Substitutions in a nanobody against an Actinomycetes glutathione S-transferase

A tyrosine on a strand of glutathione S-transferase from Actinomycetes lay among the varied surfaces of this binding site: a hydrophobic stretch of helix, an arginine-bearing loop, and a loop rich in proline and alanine. All structures and binding outcomes here were computed by a model, and none was measured.

Target sequence: MTELLHLTEPGLWEAALAAGVYEGSTRGRTLAEEGFIHCSLPEQLEAVAALVYGDHPGPLVVLVIDTELVDVPIRYEAPAPGAPEYPHLYGPLPTSAVVEVRPWAAA

Starting nanobody: EVQLLESGGGEVQPGGSLRLSCAASGFTIREYDMSWYRQAPGKQREWVSVIAFPGNTYYAESVKGRFTISRDNAKNTLYLQMSSLRAEDTAVYYCARMQPGGSYENPDSWGQGTLVTVKP

Backbone model:
Amino acid sequence: MTELLHLTEPGLWEAALAAGVYEGSTRGRTLAEEGFIHCSLPEQLEAVAALVYGDHPGPLVVLVIDTELVDVPIRYEAPAPGAPEYPHLYGPLPTSAVVEVRPWAAA
Amino acid sequence: EVQLLESGGGEVQPGGSLRLSCAASGFTIREYDMSWYRQAPGKQREWVSVIAFPGNTYYAESVKGRFTISRDNAKNTLYLQMSSLRAEDTAVYYCARMQPGGSYENPDSWGQGTLVTVKP
């Protein structure tokens, strides 16, 4: 089982549960606005937390995603030549593909 | 509407330093990958630096170790700190917002540019 991680706000996850799909992307941006959902490999999560959410005053959650349950394209893409690739989901994330929701805690 | 306004250009001696600023309006700078480009007289515009999701910085080889890109999210402003300047750094410097969806070859918005001249 290959897992991807997605750091988000608890309110966005609660809304996704009611709708059956998660359509956020990154802080302050939706799937529709970005074109994909930003995800992380496990080793990338701390950097995302610090760099994207370091000044965020509220709680965060980590969505643990089973890629075998994801039915949209997954692409690994870099933002610049020579940069590390990040996983991107090109479509809505079914809440059934999220197998665990953890509170975010700095390592 | 999206606007990008560069400032901080001028004349410097070789080995000198300048800090360029790019004030953004009409969008939240934290939400986008942001870049600097430059264009020397008679040359094509070339990529200089990017600050990109999740917030890491990347540089063209010709400026690595001398230039630092940064942003101030509270002021909605992008910066380029340039040090150890050389004559070949003379160019008009442009701030750019990168197109969402990984199209780093096609910035979707540009500033008007600010001229940096490094005296020979």

Numbering is sequential along each chain and follows no antibody scheme. At the start, the binder's CDR1 faced target R27 to R29, CDR2 lay against the helix around V48, the tyrosine Y86 and the P79 to P84 loop, and CDR3 reached E34. Each variant was made from, and compared with, the best design so far, called the incumbent.

1. Y32F and Y104V replaced two binder tyrosines. Y32 in CDR1 had hydrogen-bonded to and rested against target R29, while Y104 in CDR3 grazed A78 and P79. The pair was predicted to stabilize binding and was carried forward. F32 stayed against R29 without the hydrogen bond, and V104 made no consistent contact, so the contacts did not explain the gain.

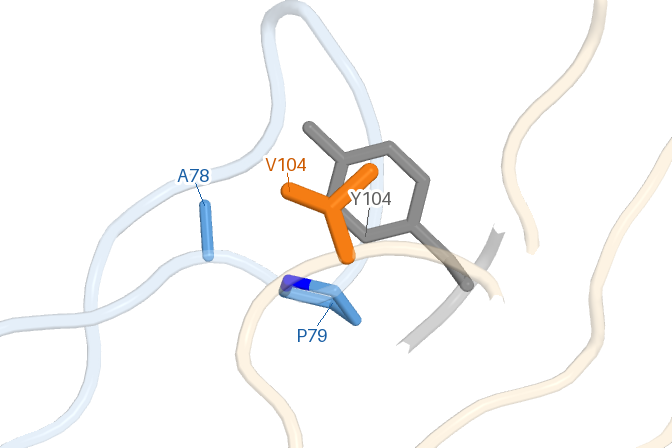
Y104V near target A78 and P79, with the old side chain gray, the new one orange and target residues blue. The close-ups each come from a single predicted structure, whose polar contacts are dashed; the description keeps to bonds found in a majority of the models.

2. S103G removed a CDR3 side chain that lay against target E77. It was expected to raise affinity, and the variant became the incumbent. G103 only brushed target A78 and P79. Losing a polar side chain may have let the loop settle more comfortably beside these nonpolar residues.

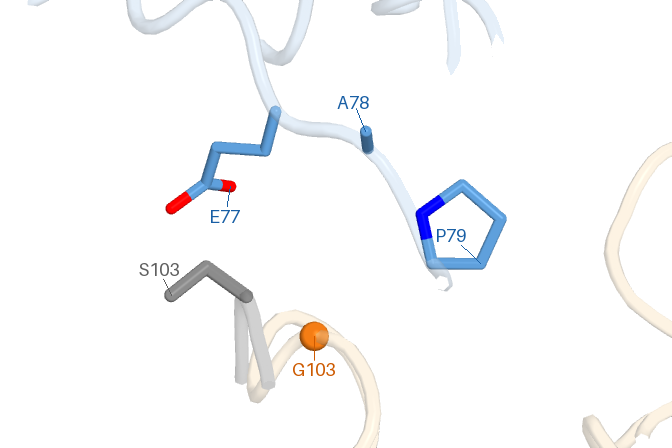
S103G beside target E77, A78 and P79.

3. R30D was combined with G103N. Binder R30 had formed a salt bridge with target D55 while lying near the like-charged R27, and G103 had skimmed A78 and P79. All told, the variant was predicted to bind more weakly. D30 found no stable partner, and a backbone hydrogen bond between binder V104 and target P79 disappeared, although binder E31 gained a salt bridge to R29. Either loss could have contributed.

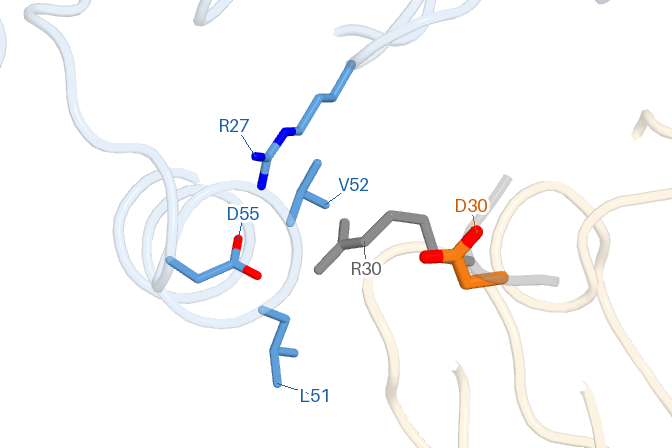
R30D with target R27, L51, V52 and D55.

4. G103I and E105D altered CDR3, where G103 lightly touched target A78 and P79 and E105 had no regular partner. With both applied, modelled binding weakened. Neither new residue engaged the target, and binder V104 lost its backbone bond to P79, perhaps because the branched isoleucine disturbed the neighboring backbone.

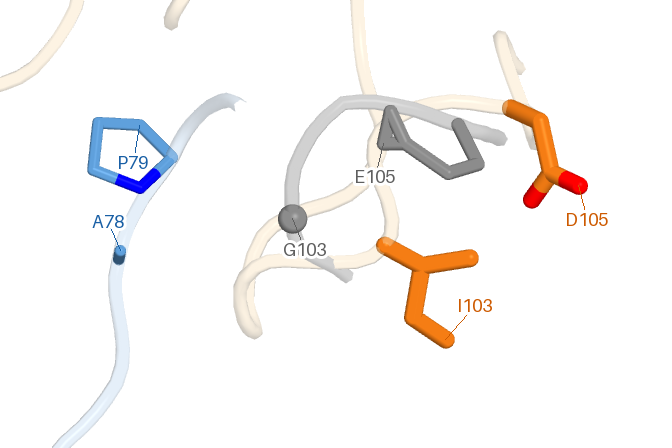
G103I and E105D with target A78 and P79.

5. V50I and G55N enlarged two CDR2 residues that had just reached target A80 and L51, respectively. The pair severely compromised predicted affinity. No reliable bound arrangement emerged, so crowding was only a possible explanation, and neither substitution could be singled out.

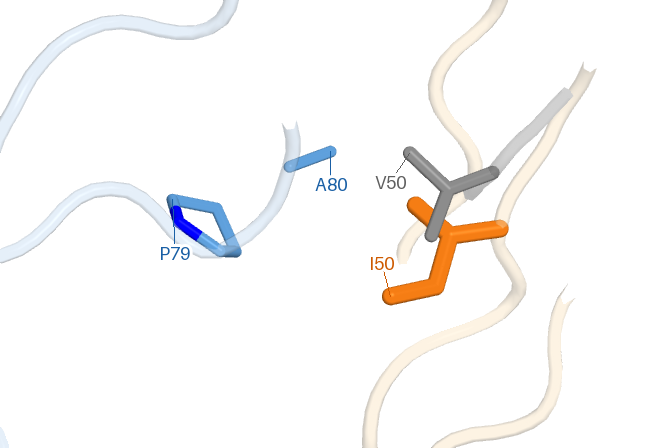
V50I near target P79 and A80.

6. F53Y came with G102P. F53 in CDR2 had nestled against target H38, V48, V52 and Y86, whereas G102 in CDR3 had no lasting contact. The computed effect on binding was stabilizing, and this variant became the incumbent. Y53 lay against target T26 and H38, and P102 against F36 and E77, although some contacts with the P79 to P84 loop lapsed. Proline plausibly added surface and stiffened CDR3, but its share of the gain was not isolated.

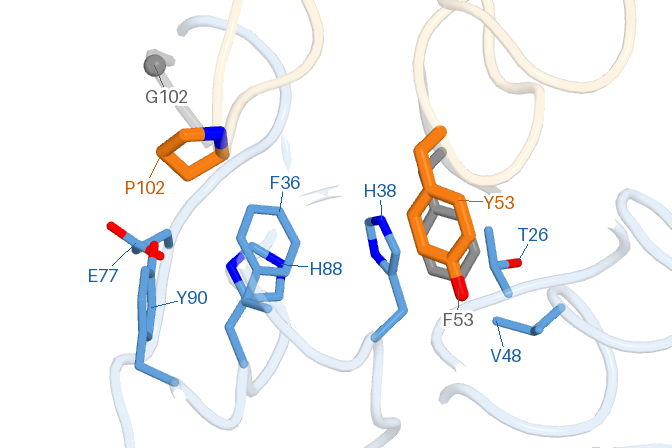
F53Y and G102P among target T26, F36, H38, V48 and E77.

7. P100E and G101V replaced CDR3 residues in glancing contact with the target, P100 with R29, E33 and E34, and G101 with F36. They were expected to lower affinity sharply. E100 pressed against the like-charged target E34, V101 made no steady contact, and binder V104 lost its hold on P79 and A80. Charge repulsion and an altered loop shape were both plausible causes.

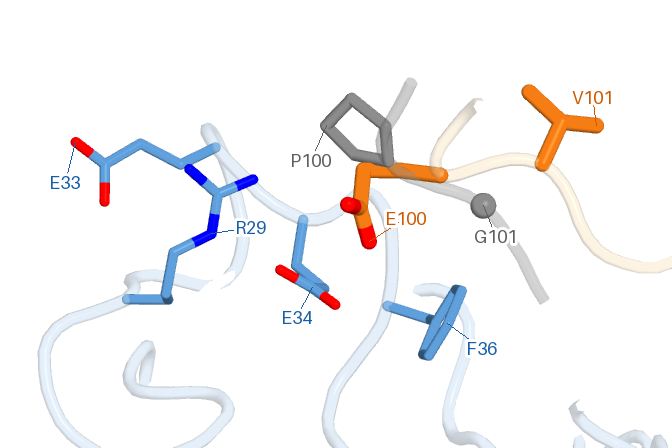
P100E and G101V facing target R29, E33, E34 and F36.

8. P102S and G103S placed serines where binder P102 had rested on target F36 and E77 and G103 had brushed A78 and P79. Overall, the variant bound more weakly in the model. S102 scarcely reached A78, while S103 kept the light contacts of glycine. Lost proline packing probably mattered, although serine at 103 had already been less favorable than glycine on its own.

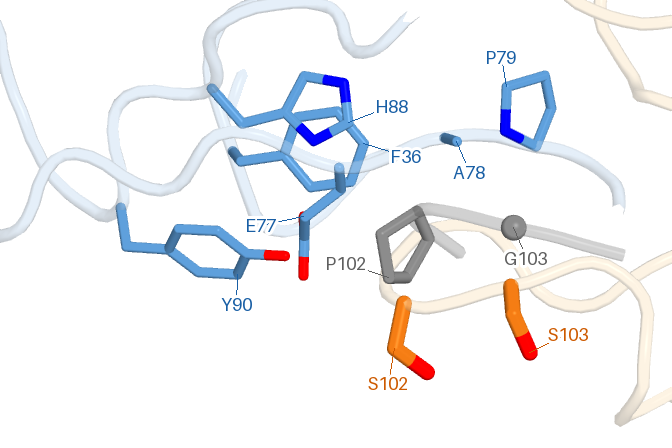
P102S and G103S with target F36, E77, A78 and P79.

9. G103A added a methyl group to the binder glycine bordering target A78 and P79. When it was applied, predicted binding remained about the same, and the incumbent was retained. A103 made the same faint contacts, and binder V104 shifted its packing from target A80 to P79. The position apparently had room for a small nonpolar side chain.

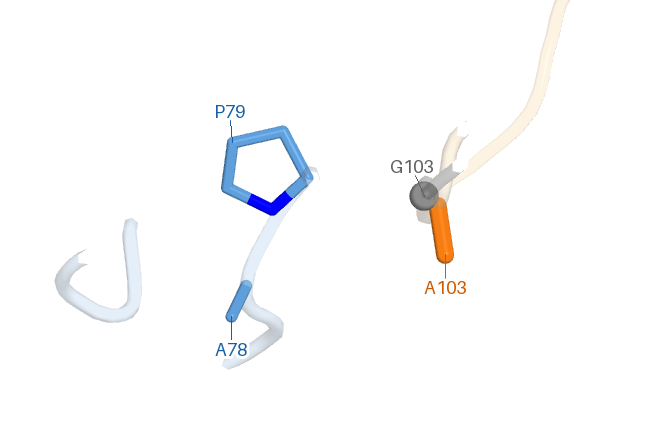
G103A beside target A78 and P79.

10. E31R reversed the charge of a CDR1 residue lying against target G28 and R29. The substitution greatly reduced computed affinity. R31 kept both neighbors, but put a positive charge beside a loop already carrying R27 and R29, which suggested repulsion. Farther away, binder P102 left target F36, and V104 lost its backbone bond to P79.

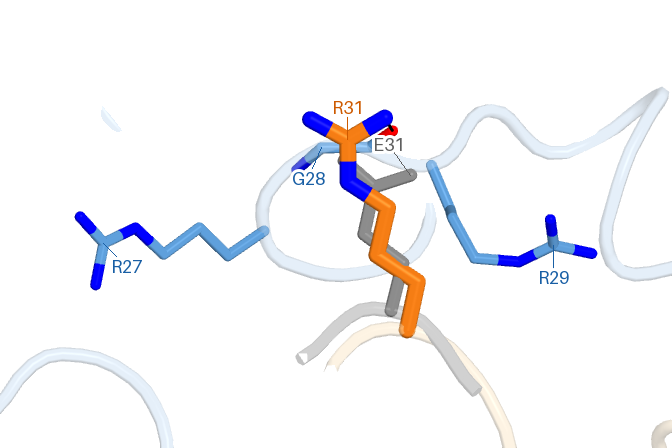
E31R against target R27, G28 and R29.

11. P100H replaced the binder proline that grazed target R29, E33 and E34. It was predicted to be strongly destabilizing for binding. H100 hydrogen-bonded to and packed against R29 and E34, yet binder P102 left target F36 and E77, and V104 lost its bond to P79. As in variant 7, removing this proline seemed to cost CDR3 its fit, which new local bonds did not repay.

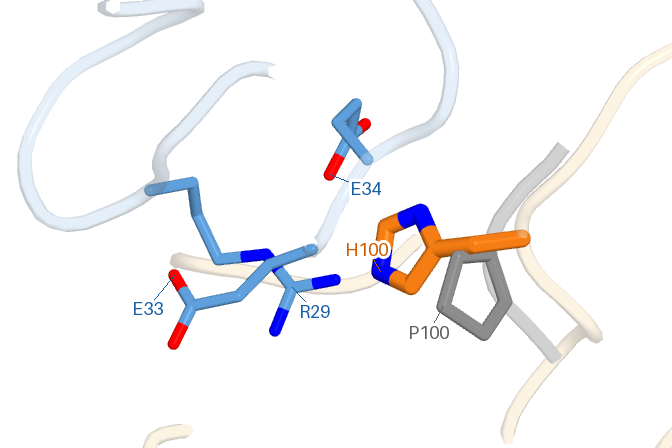
P100H with target R29, E33 and E34.

12. V104E introduced a charge where the binder valine had leaned on target A80 and shared a backbone hydrogen bond with P79. It was expected to lower affinity substantially. E104 lost both interactions and merely skimmed target F36, while binder P102 came away from F36 and E77. A carboxylate was probably ill suited to the target's nonpolar loop.

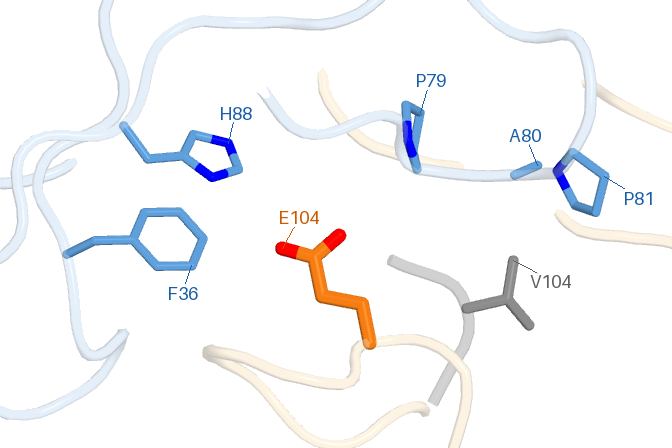
V104E among target F36, P79, A80, P81 and H88.

13. E31D shortened the binder side chain touching target G28 and R29, and Y53K replaced the ring lying against T26 and H38. Taken together, they gave far weaker predicted binding. The binder could not be placed with confidence. Putting a charged lysine into a largely hydrophobic site was a likely cost, but the shorter acid may also have contributed.

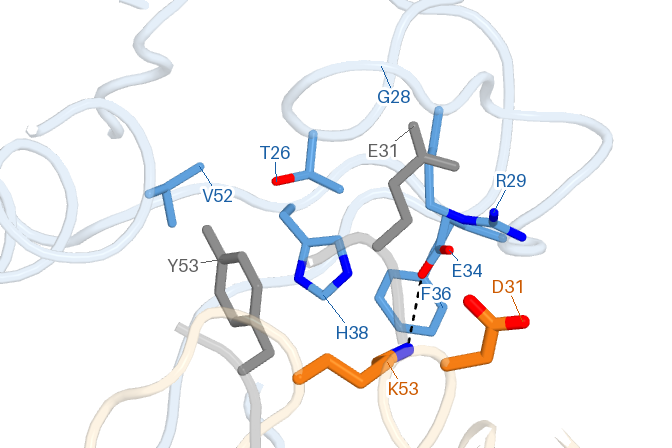
Y53K and E31D with target T26, G28, R29 and H38.

14. P54V accompanied V104L. P54 in CDR2 had fitted against target V48, L51 and Y86, and V104 had engaged P79 and A80. With both applied, modelled binding weakened markedly. The binder shifted, leaving V54 against target V52 and L104 against P81, with the backbone bond to P79 intact. The proline ring may have been needed to seat CDR2, though the larger leucine could also have moved the binder.

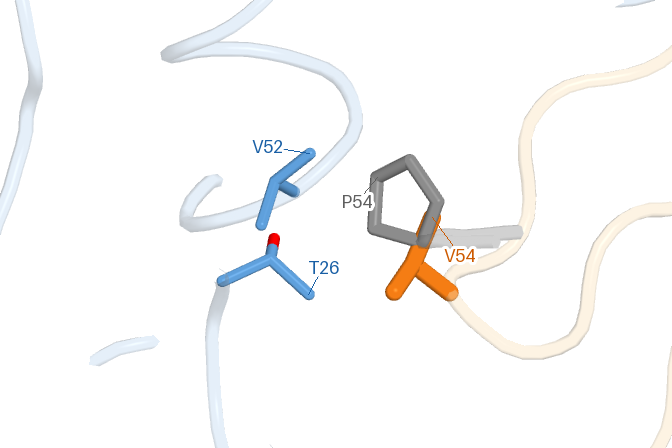
P54V near target T26 and V52, with the old binder laid onto the new pose.

15. R30S removed the binder arginine that lay against target R27 and formed a salt bridge with D55. The substitution compromised predicted affinity. S30 held no contact, and binder E31, P102 and V104 each lost an interaction. Consistent with variant 3, the arginine's reach to D55 seemed to outweigh its closeness to another positive charge.

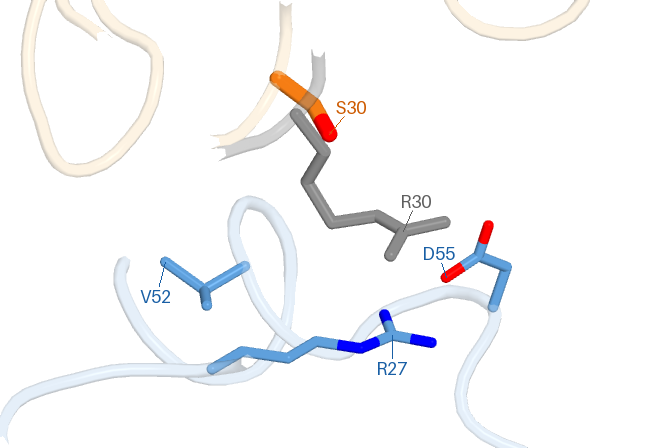
R30S with target R27, V52 and D55.

16. G55V put a branched side chain on the CDR2 glycine that lightly touched target L51. The computed effect on binding was severely destabilizing, and no trustworthy pose was obtained. Together with variant 5, this suggested that the position needed either glycine's small size or its unusual backbone freedom.

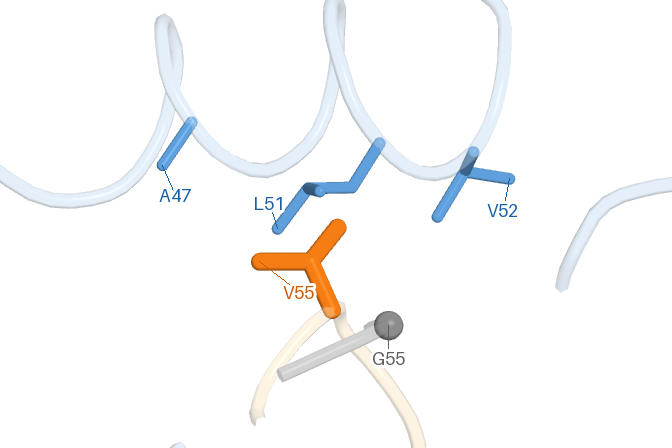
G55V near target A47, L51 and V52, with the variant laid onto the earlier design's pose.

17. E31M and Y58E replaced the binder glutamate beside target G28 and R29 and the CDR2 tyrosine covering A80 and A83. They were expected to lower affinity greatly. The pose was too uncertain to assign contacts. The pair removed an acid from a basic neighborhood and put one beside nonpolar residues, and either change could have been costly.

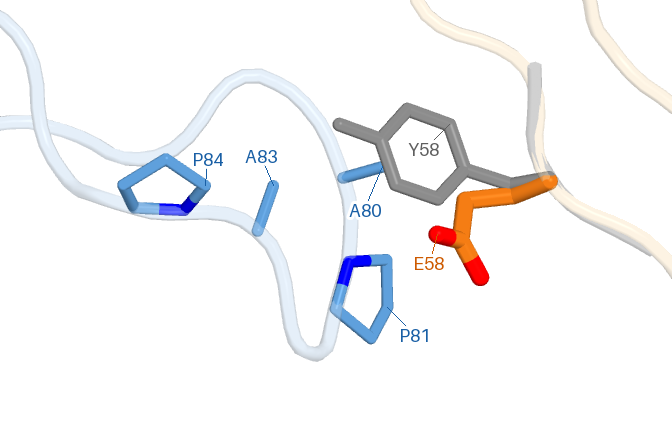
Y58E near target A80, P81, A83 and P84, with the variant laid onto the earlier design's pose.

The best design overall was variant 6, carrying Y32F, F53Y, G102P, S103G and Y104V. Its predicted binding was far better than that of the starting nanobody, and its interface was modelled with confidence.

Final nanobody: EVQLLESGGGEVQPGGSLRLSCAASGFTIREFDMSWYRQAPGKQREWVSVIAYPGNTYYAESVKGRFTISRDNAKNTLYLQMSSLRAEDTAVYYCARMQPGPGVENPDSWGQGTLVTVKP

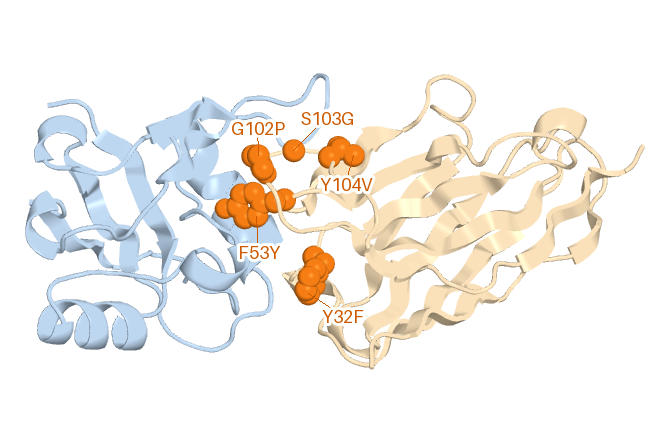
The final complex, with the target pale blue, the binder pale orange and side chains that differ from the start as orange spheres.

The predictions favored a binder that matched each part of the site. In CDR1, this meant arginine at 30 to reach target D55, with glutamate at 31 and an aromatic ring at 32 beside target R29. In CDR2, it meant an aromatic residue at 53 against target H38, proline at 54 against V48, L51 and Y86, glycine at 55, and tyrosine at 58 over A80 and A83. CDR3 fared best with prolines at 100 and 102, glycine or alanine at 103, and valine at 104 with its backbone bonded to target P79. The predictions disfavored a positive charge at binder position 31, charges facing the nonpolar patches, bulk at 55 or 103, and new contacts gained at the expense of CDR3's fit.